# A two-helix minibinder against a YCII-related protein

Our starting design is a minibinder of 68 residues that lays two helices against a YCII-related domain-containing protein from Intrasporangiaceae.

Target: MSTDRPPGAPARFDVRTVVYLRRGTNPPDLPEDESTALHHAHLAHLADLANRGIIVANGPLLDKSDETIRGMSIWSVDPVEARRLAEQDPAVRAGRFRVDVARWAVASGRIAFPEHAGPVGSEVAFEDL

Starting binder: MAKLTRKQRRLRRRFDDLYDDVRNRLEIAIAQAMPSLSPGQRAELKRLYREFKRALRAFMREQIRALR

Co-folded model of the target and the binder:
Amino acid sequence: MSTDRPPGAPARFDVRTVVYLRRGTNPPDLPEDESTALHHAHLAHLADLANRGIIVANGPLLDKSDETIRGMSIWSVDPVEARRLAEQDPAVRAGRFRVDVARWAVASGRIAFPEHAGPVGSEVAFEDL
Amino acid sequence: MAKLTRKQRRLRRRFDDLYDDVRNRLEIAIAQAMPSLSPGQRAELKRLYREFKRALRAFMREQIRALR
Repeated sequence: MSTDRPPGAPARFDVRTVVYLRRGTNPPDLPEDESTALHHAHLAHLADLANRGIIVANGPLLDKSDETIRGMSIWSVDPVEARRLAEQDPAVRAGRFRVDVARWAVASGRIAFPEHAGPVGSEVAFEDL
Repeated sequence: MAKLTRKQRRLRRRFDDLYDDVRNRLEIAIAQAMPSLSPGQRAELKRLYREFKRALRAFMREQIRALR
């Protein structure tokens, strides 16, 4: 009697909000010192959210087939709150990035998310490559 | 603030994409190297990286400005 999964039976999933940062429509034309300052303010915004456990993983995307996508992050809050917080990012406010939000469902037990996220770049381990 | 021509806007977009890609890759590599460096090596690498970014941006802005 267990040869077929019952219709509508729930599957256990970990559901997380995913935020993509895409190239802004009208990015600012900044001298390098201002560009670096904006980048640092952007990283500080993400680090604050990571230290508060709101962002659980974050980083730039590499080798992407769609060049408009610049980075991705996984959040512990719902999409409405994630968009609100992501839009406070100085780089988003300045027009360098625009926010795209979705929910990602992954089967439970496939990926472990840290309870305390640090800055995304500092969590990459060489031995995992 | 002079308005860019269509050609200049296309080149700027390509350069912005290139700059972001280079910055992302270098910052990952630098972050991965930092734990194995002395404090003096870290300071020097950060200084050289800042100079590299400034030079790259300056080159890109000059190429955009010079476009016919």

Helix 1 runs from the target's proline-rich loop at P27 and P28, past its R23 and R70, to its L62 and D63. Helix 2 lies against the target's D29 and the helix bearing E32. All structures and outcomes here are computed, and none has been checked by experiment. Every replacement is in the binder, and each mutant is compared with the baseline, the best design so far.

## The two helices and the target's charged surface

What should we expect from N to D at position 24 together with R to H at position 57? Binding is predicted to improve. On helix 1, D24 rests on the target's P60 as the asparagine did. On helix 2, histidine gives up arginine's salt bridge to the target's E32 and hydrogen bond to S35, but lies against P31 and E32 and hydrogen bonds to the backbone of L30. A compact ring may suit this loop, though either replacement could be responsible. Both enter the baseline.

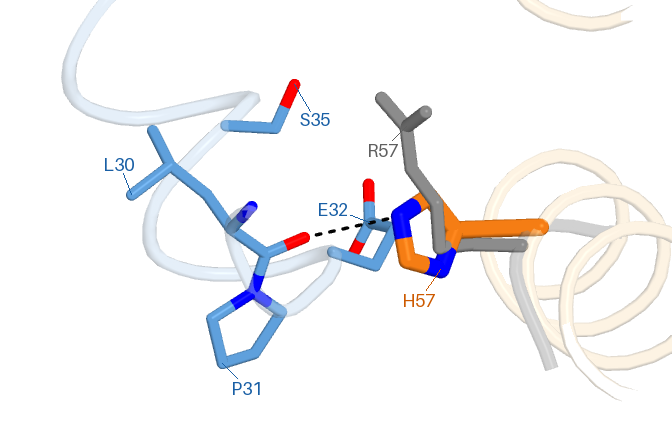
R to H at position 57 beside the target's L30, P31, E32 and S35, with the old side chain gray, the new one orange and target residues blue. Dashes in these pictures mark polar contacts in a single prediction; the text counts only contacts that most of the models share.

Is I to M at position 30, with H to R at position 57, a gain or a loss? A predicted loss, and the mutant has no reliable placement on the target. The binder's I30, on helix 1, had touched the target's L129, and H57 had fitted against the loop. Either disturbance could matter, so we keep both residues.

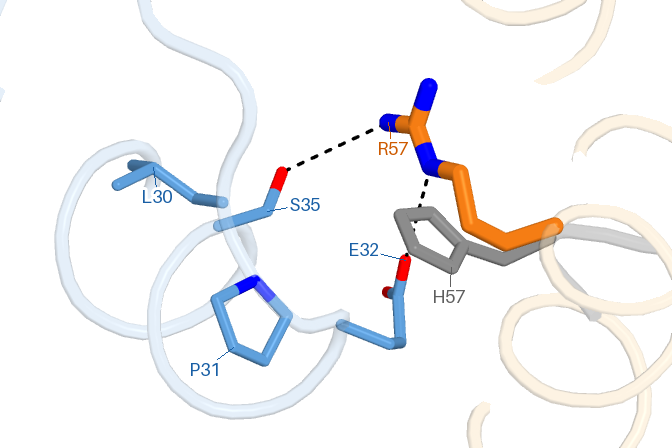
H to R at position 57, with the target's L30, P31, E32 and S35.

Suppose we make D to Q at position 20: is this a poorer binder? No, it is modelled as about as good. Glutamine still leans on the target's R70 but cannot form the salt bridges to R70 and R96, which suggests that they are dispensable. The baseline stays.

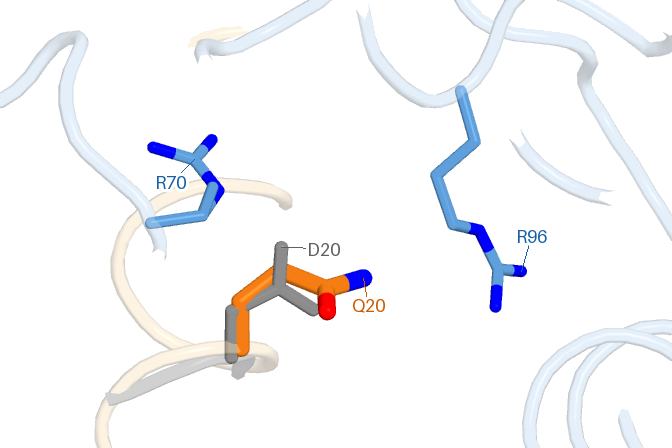
D to Q at position 20, near the target's R70 and R96.

Would we anticipate weaker binding from H to D at position 57 with R to T at position 61? Yes, weaker binding is expected. Aspartate loses the contacts with the target's L30 and P31 and puts a negative charge against E32. Threonine loses the salt bridge to the target's D29, and the binder's R54 also lets go of E32. This acidic patch probably disfavors a more negative helix 2.

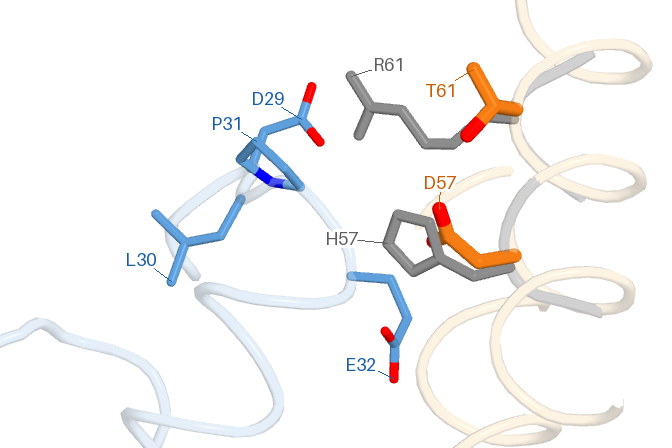
H to D at position 57 and R to T at position 61, facing the target's D29 through E32.

## The middle of helix 1 and its neighbors on helix 2

Does R to K at position 23, with R to E at position 61, cost us anything? Yes, the predicted loss is large, with no dependable pose. Lysine keeps the charge but lacks the flat guanidinium group of the arginine that lay against the target's H39. Glutamate would meet the target's D29 with a like charge. We cannot divide the blame.

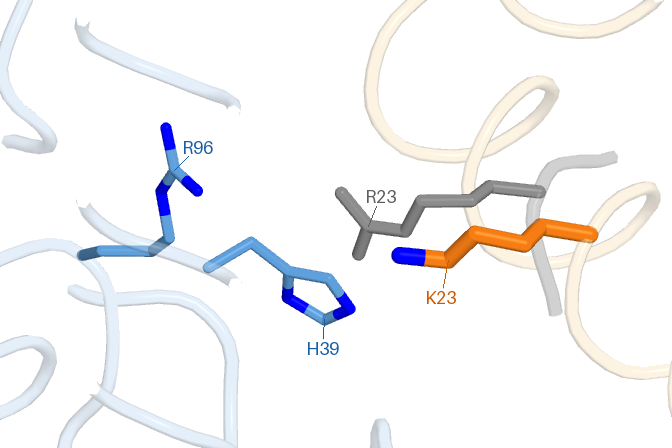
R to K at position 23, beside the target's H39 and R96.

Is binding preserved with R to E at position 23 alone? No, it is predicted to fall sharply, and no convincing complex forms. The binder's R23 sits near the target's R96, so reversing its charge might have looked attractive. Perhaps its packing on the target's H39 outweighs that repulsion, but the contacts do not settle the matter.

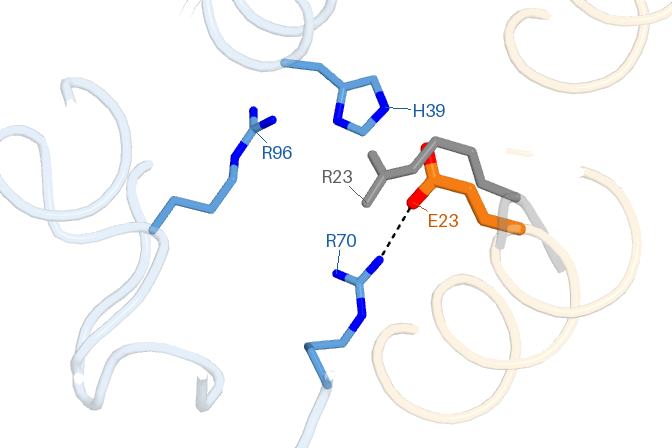
R to E at position 23, among the target's H39, R70 and R96.

What is the outlook for D to N at position 20 with Y to V at position 49? Binding is likely much impaired, and the pose becomes uncertain. Asparagine removes the charge facing the target's R70 and R96, while valine removes the helix 2 ring that touched L129. Since glutamine was tolerated at position 20, suspicion leans toward the valine, without proof.

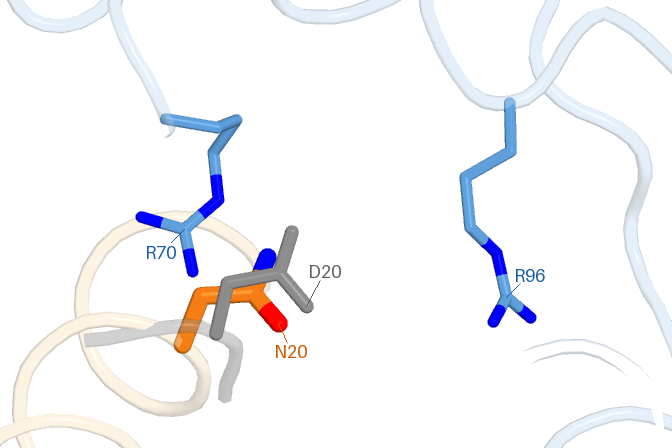
D to N at position 20, next to the target's R70 and R96.

Does Y to H at position 49, by itself, make for a gain or a loss? The prediction is a loss, again without a trustworthy pose. Histidine is aromatic too, but smaller and more polar. The target's L129 seems to want the broader, more hydrophobic face of tyrosine.

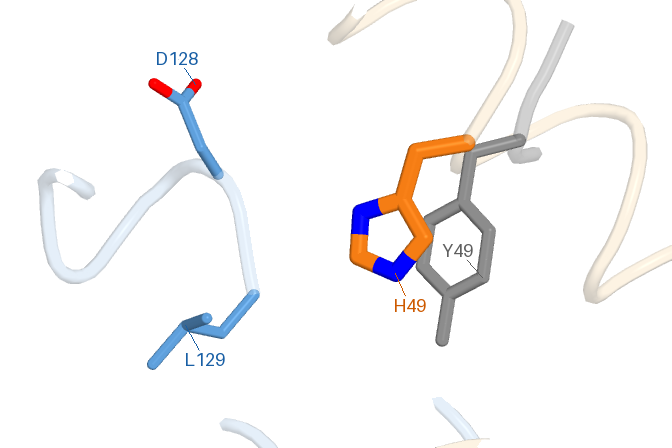
Y to H at position 49, by the target's D128 and L129.

Suppose we introduce D to M at position 17 and K to R at position 46: does binding suffer? Yes, heavily in the prediction, which finds no settled pose. Methionine cannot replace the salt bridge from the binder's D17 to the target's R23. Arginine keeps the charge that K46 offered the target's D128, making it the milder change chemically, though neither is tested alone.

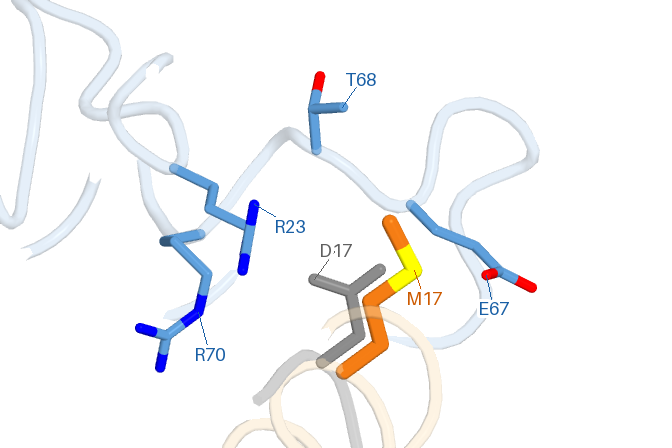
D to M at position 17, with the target's R23, E67, T68 and R70.

Should we anticipate weaker binding from R to Y at position 23 with I to W at position 28? Yes, far weaker binding is expected, with no reliable placement. The original side chains touched the target's H39 and L62, respectively. Two bulky rings may crowd this face of helix 1, or losing the arginine may be enough.

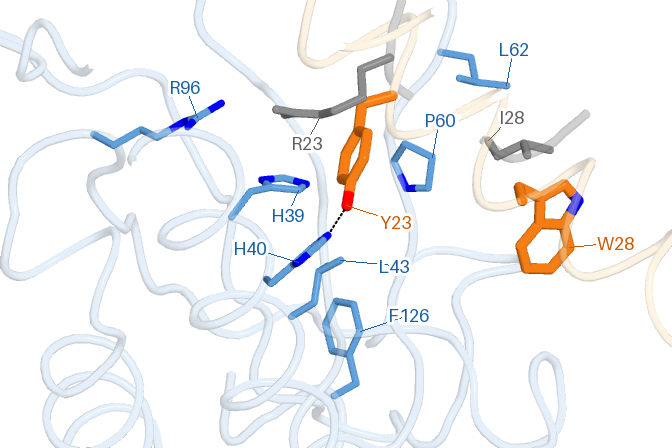
R to Y at position 23 and I to W at position 28, with target residues including H39, P60, L62, R96 and F126.

## The edges of the interface

Does R to N at position 12, early in helix 1, cost us binding? No, predicted binding holds about level. Asparagine keeps the hydrogen bond to the backbone of the target's P27, but loses the one to P28 and the packing on P27 and D29. New contacts from the binder's R13 and D16 may compensate. The baseline is unchanged.

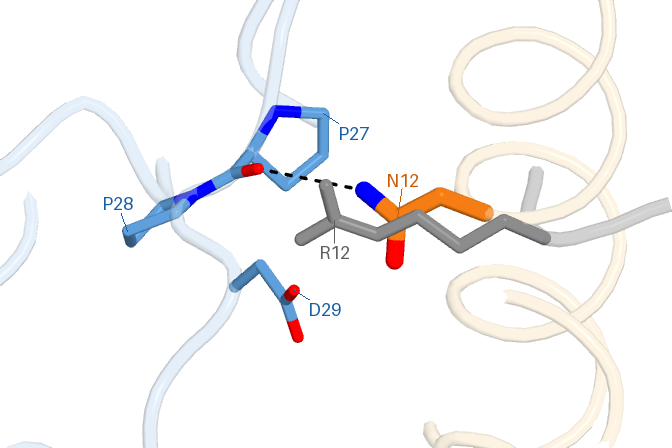
R to N at position 12, along the target's P27, P28 and D29.

Is binding preserved after Y to M at position 49 and R to Y at position 61? No, it is computed to drop steeply, leaving the pose unresolved. Helix 2 trades its ring against the target's L129 for a flexible chain and loses the charge that paired with D29. Both changes plausibly contribute.

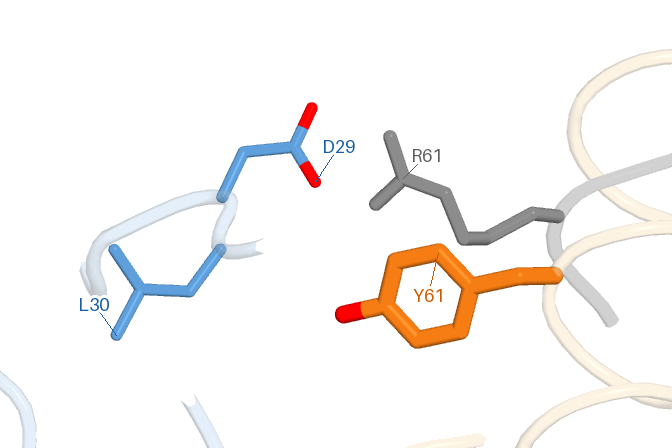
R to Y at position 61, near the target's D29 and L30.

What do we expect of A to E at position 43? Binding is likely comparable to the baseline. Neither side chain makes a lasting contact with the target from this spot on helix 2, so the added charge presumably faces solvent. We do not carry it forward.

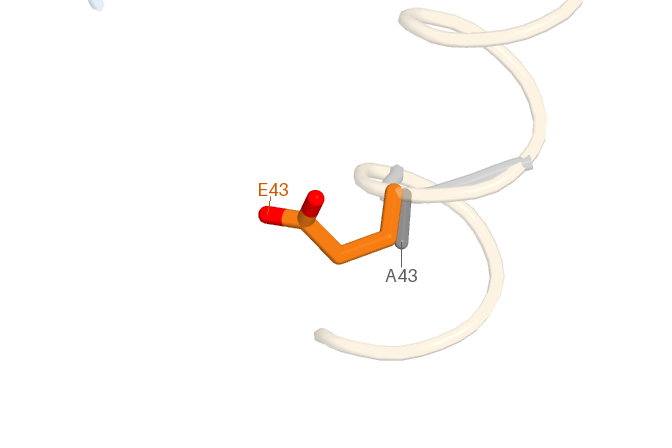
A to E at position 43, with no target residue close enough to draw.

Is L to E at position 18, with R to E at position 25, a gain or a loss? A large predicted loss, with no credible pose. The binder's R25 lay on the target's L62 and paired with D63, which glutamate would repel. The binder's L18 had no persistent target contact, but a charge there might unsettle the helices themselves.

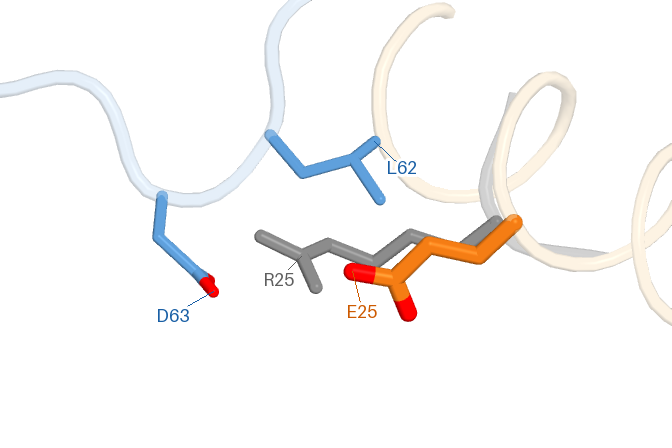
R to E at position 25, opposite the target's L62 and D63.

## Helix 1, from the proline-rich loop to the far end

Suppose we make R to L at position 13: is the binder poorer? No, it is predicted to be better. Arginine had pressed a positive charge against the target's R23. Leucine keeps that packing without the repulsion and also reaches the target's P27. The binder's R9 gains hydrogen bonds to the target's N26 and the backbone of T25, and its D16 gains a salt bridge to R70. This mutant becomes the baseline.

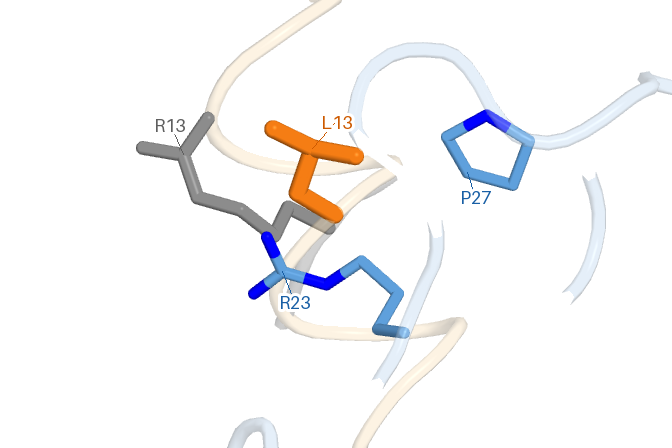
R to L at position 13, beside the target's R23 and P27.

Would we anticipate weaker binding from L to V at position 13? Yes, the model expects it. The shorter valine still touches the target's R23 but misses P27, and the binder's R9 and D16 lose their new bonds. Reach apparently matters as well as hydrophobicity, so leucine stays.

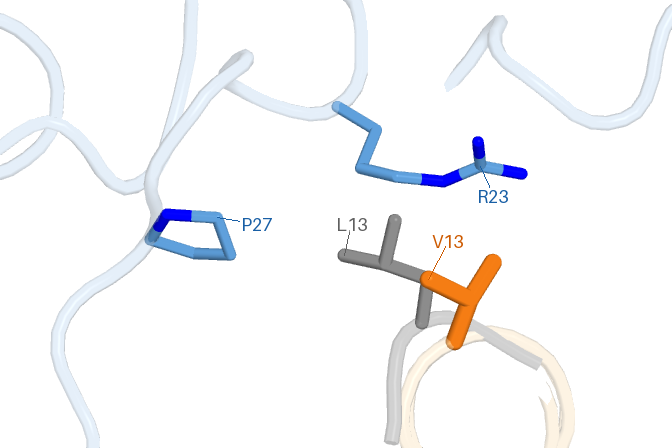
L to V at position 13, beside the target's R23 and P27.

Is there a cost to R to N at position 25 with K to E at position 53? Yes, a heavy one is predicted, and the pose is no longer reliable. Asparagine lacks the length and charge that served the target's L62 and D63. On helix 2, lysine had hydrogen bonded to the backbone of the target's L129, which glutamate is poorly equipped to do.

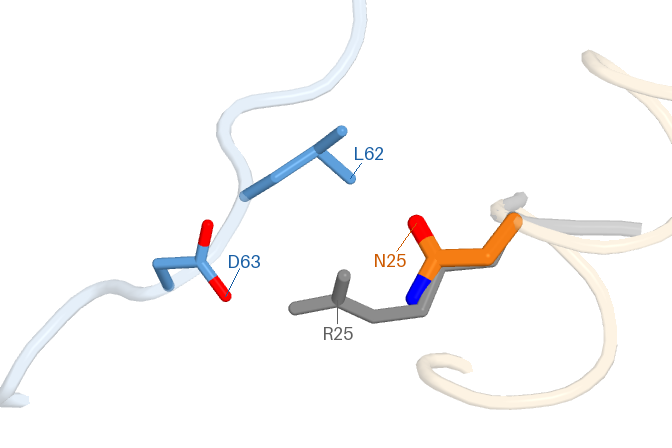
R to N at position 25, laid onto the earlier design's pose, with the target's L62 and D63.

Does binding survive D to Y at position 17 with E to I at position 27? No, it is modelled as greatly reduced, with no firm pose. Tyrosine removes the salt bridges to the target's R23 and R70, while isoleucine alters a side chain that lay on its F126 and L129. Both mutants lacking the binder's D17 fare badly, though each carries a second replacement.

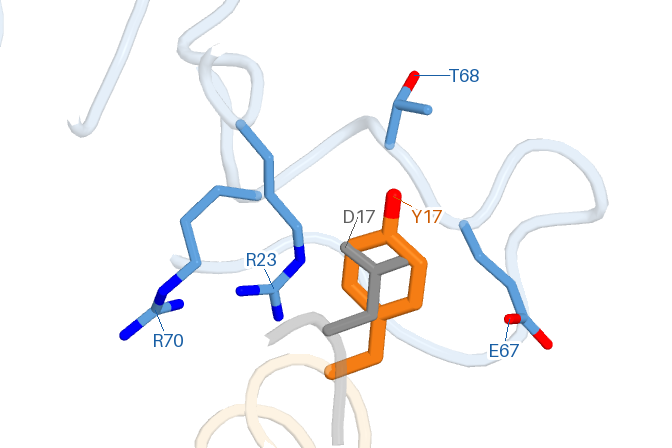
D to Y at position 17, among the target's R23, E67, T68 and R70.

What should we expect from R to Y at position 12 with Q to E at position 41? Predicted binding improves. Arginine had a hydrogen bond to the backbone of the target's P27 and touched D29. Tyrosine bonds to the backbone of P27, P28 and D29 and packs against P27 and D29, and aromatic rings often suit prolines. Position 41, on helix 2, makes no lasting target contact either way, so tyrosine is the likelier cause, though it is not isolated. We keep both.

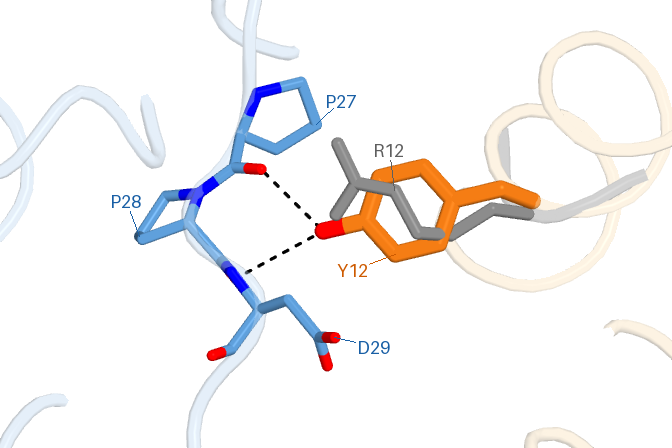
R to Y at position 12, along the target's P27, P28 and D29.

## What the target asks for

That mutant is the best design overall and is predicted to bind far better than the start, with a confidently modelled interface. It differs by Y12, L13, D24, E41 and H57.

Final binder: MAKLTRKQRRLYLRFDDLYDDVRDRLEIAIAQAMPSLSPGERAELKRLYREFKRALHAFMREQIRALR

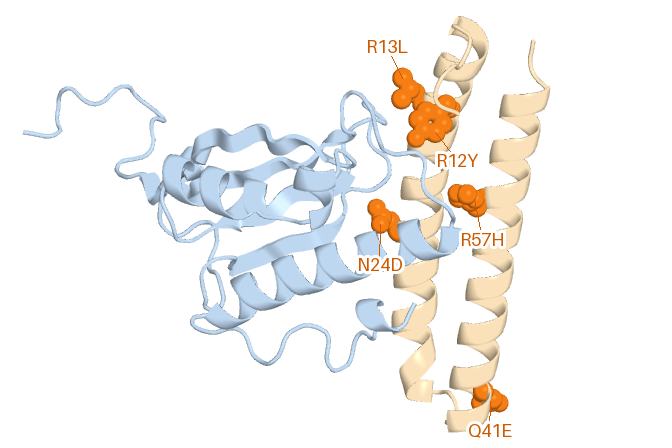
The final complex, with the target pale blue, the binder pale orange and the side chains that differ from the start as orange spheres.

The predictions favor close packing along the target's loop from P27 to P31: an uncharged side chain with leucine's reach at binder position 13 and, on evidence from paired replacements, rings at 12 and 57. They favor arginine at binder position 23 against the target's H39, and tyrosine at 49 against its L129. Paired replacements also support keeping the binder's D17 for the target's R23 and R70, R25 for its D63, and R61 for its D29. Binder positions 20 and 43 allow some freedom.

The predictions argue against shortening the binder's L13, shrinking its Y49, reversing the charge of its R23, or facing the target's acidic residues with more acid. A salt bridge or a nearby like charge is an unreliable guide on its own, and how the side chain fits appears to matter as much.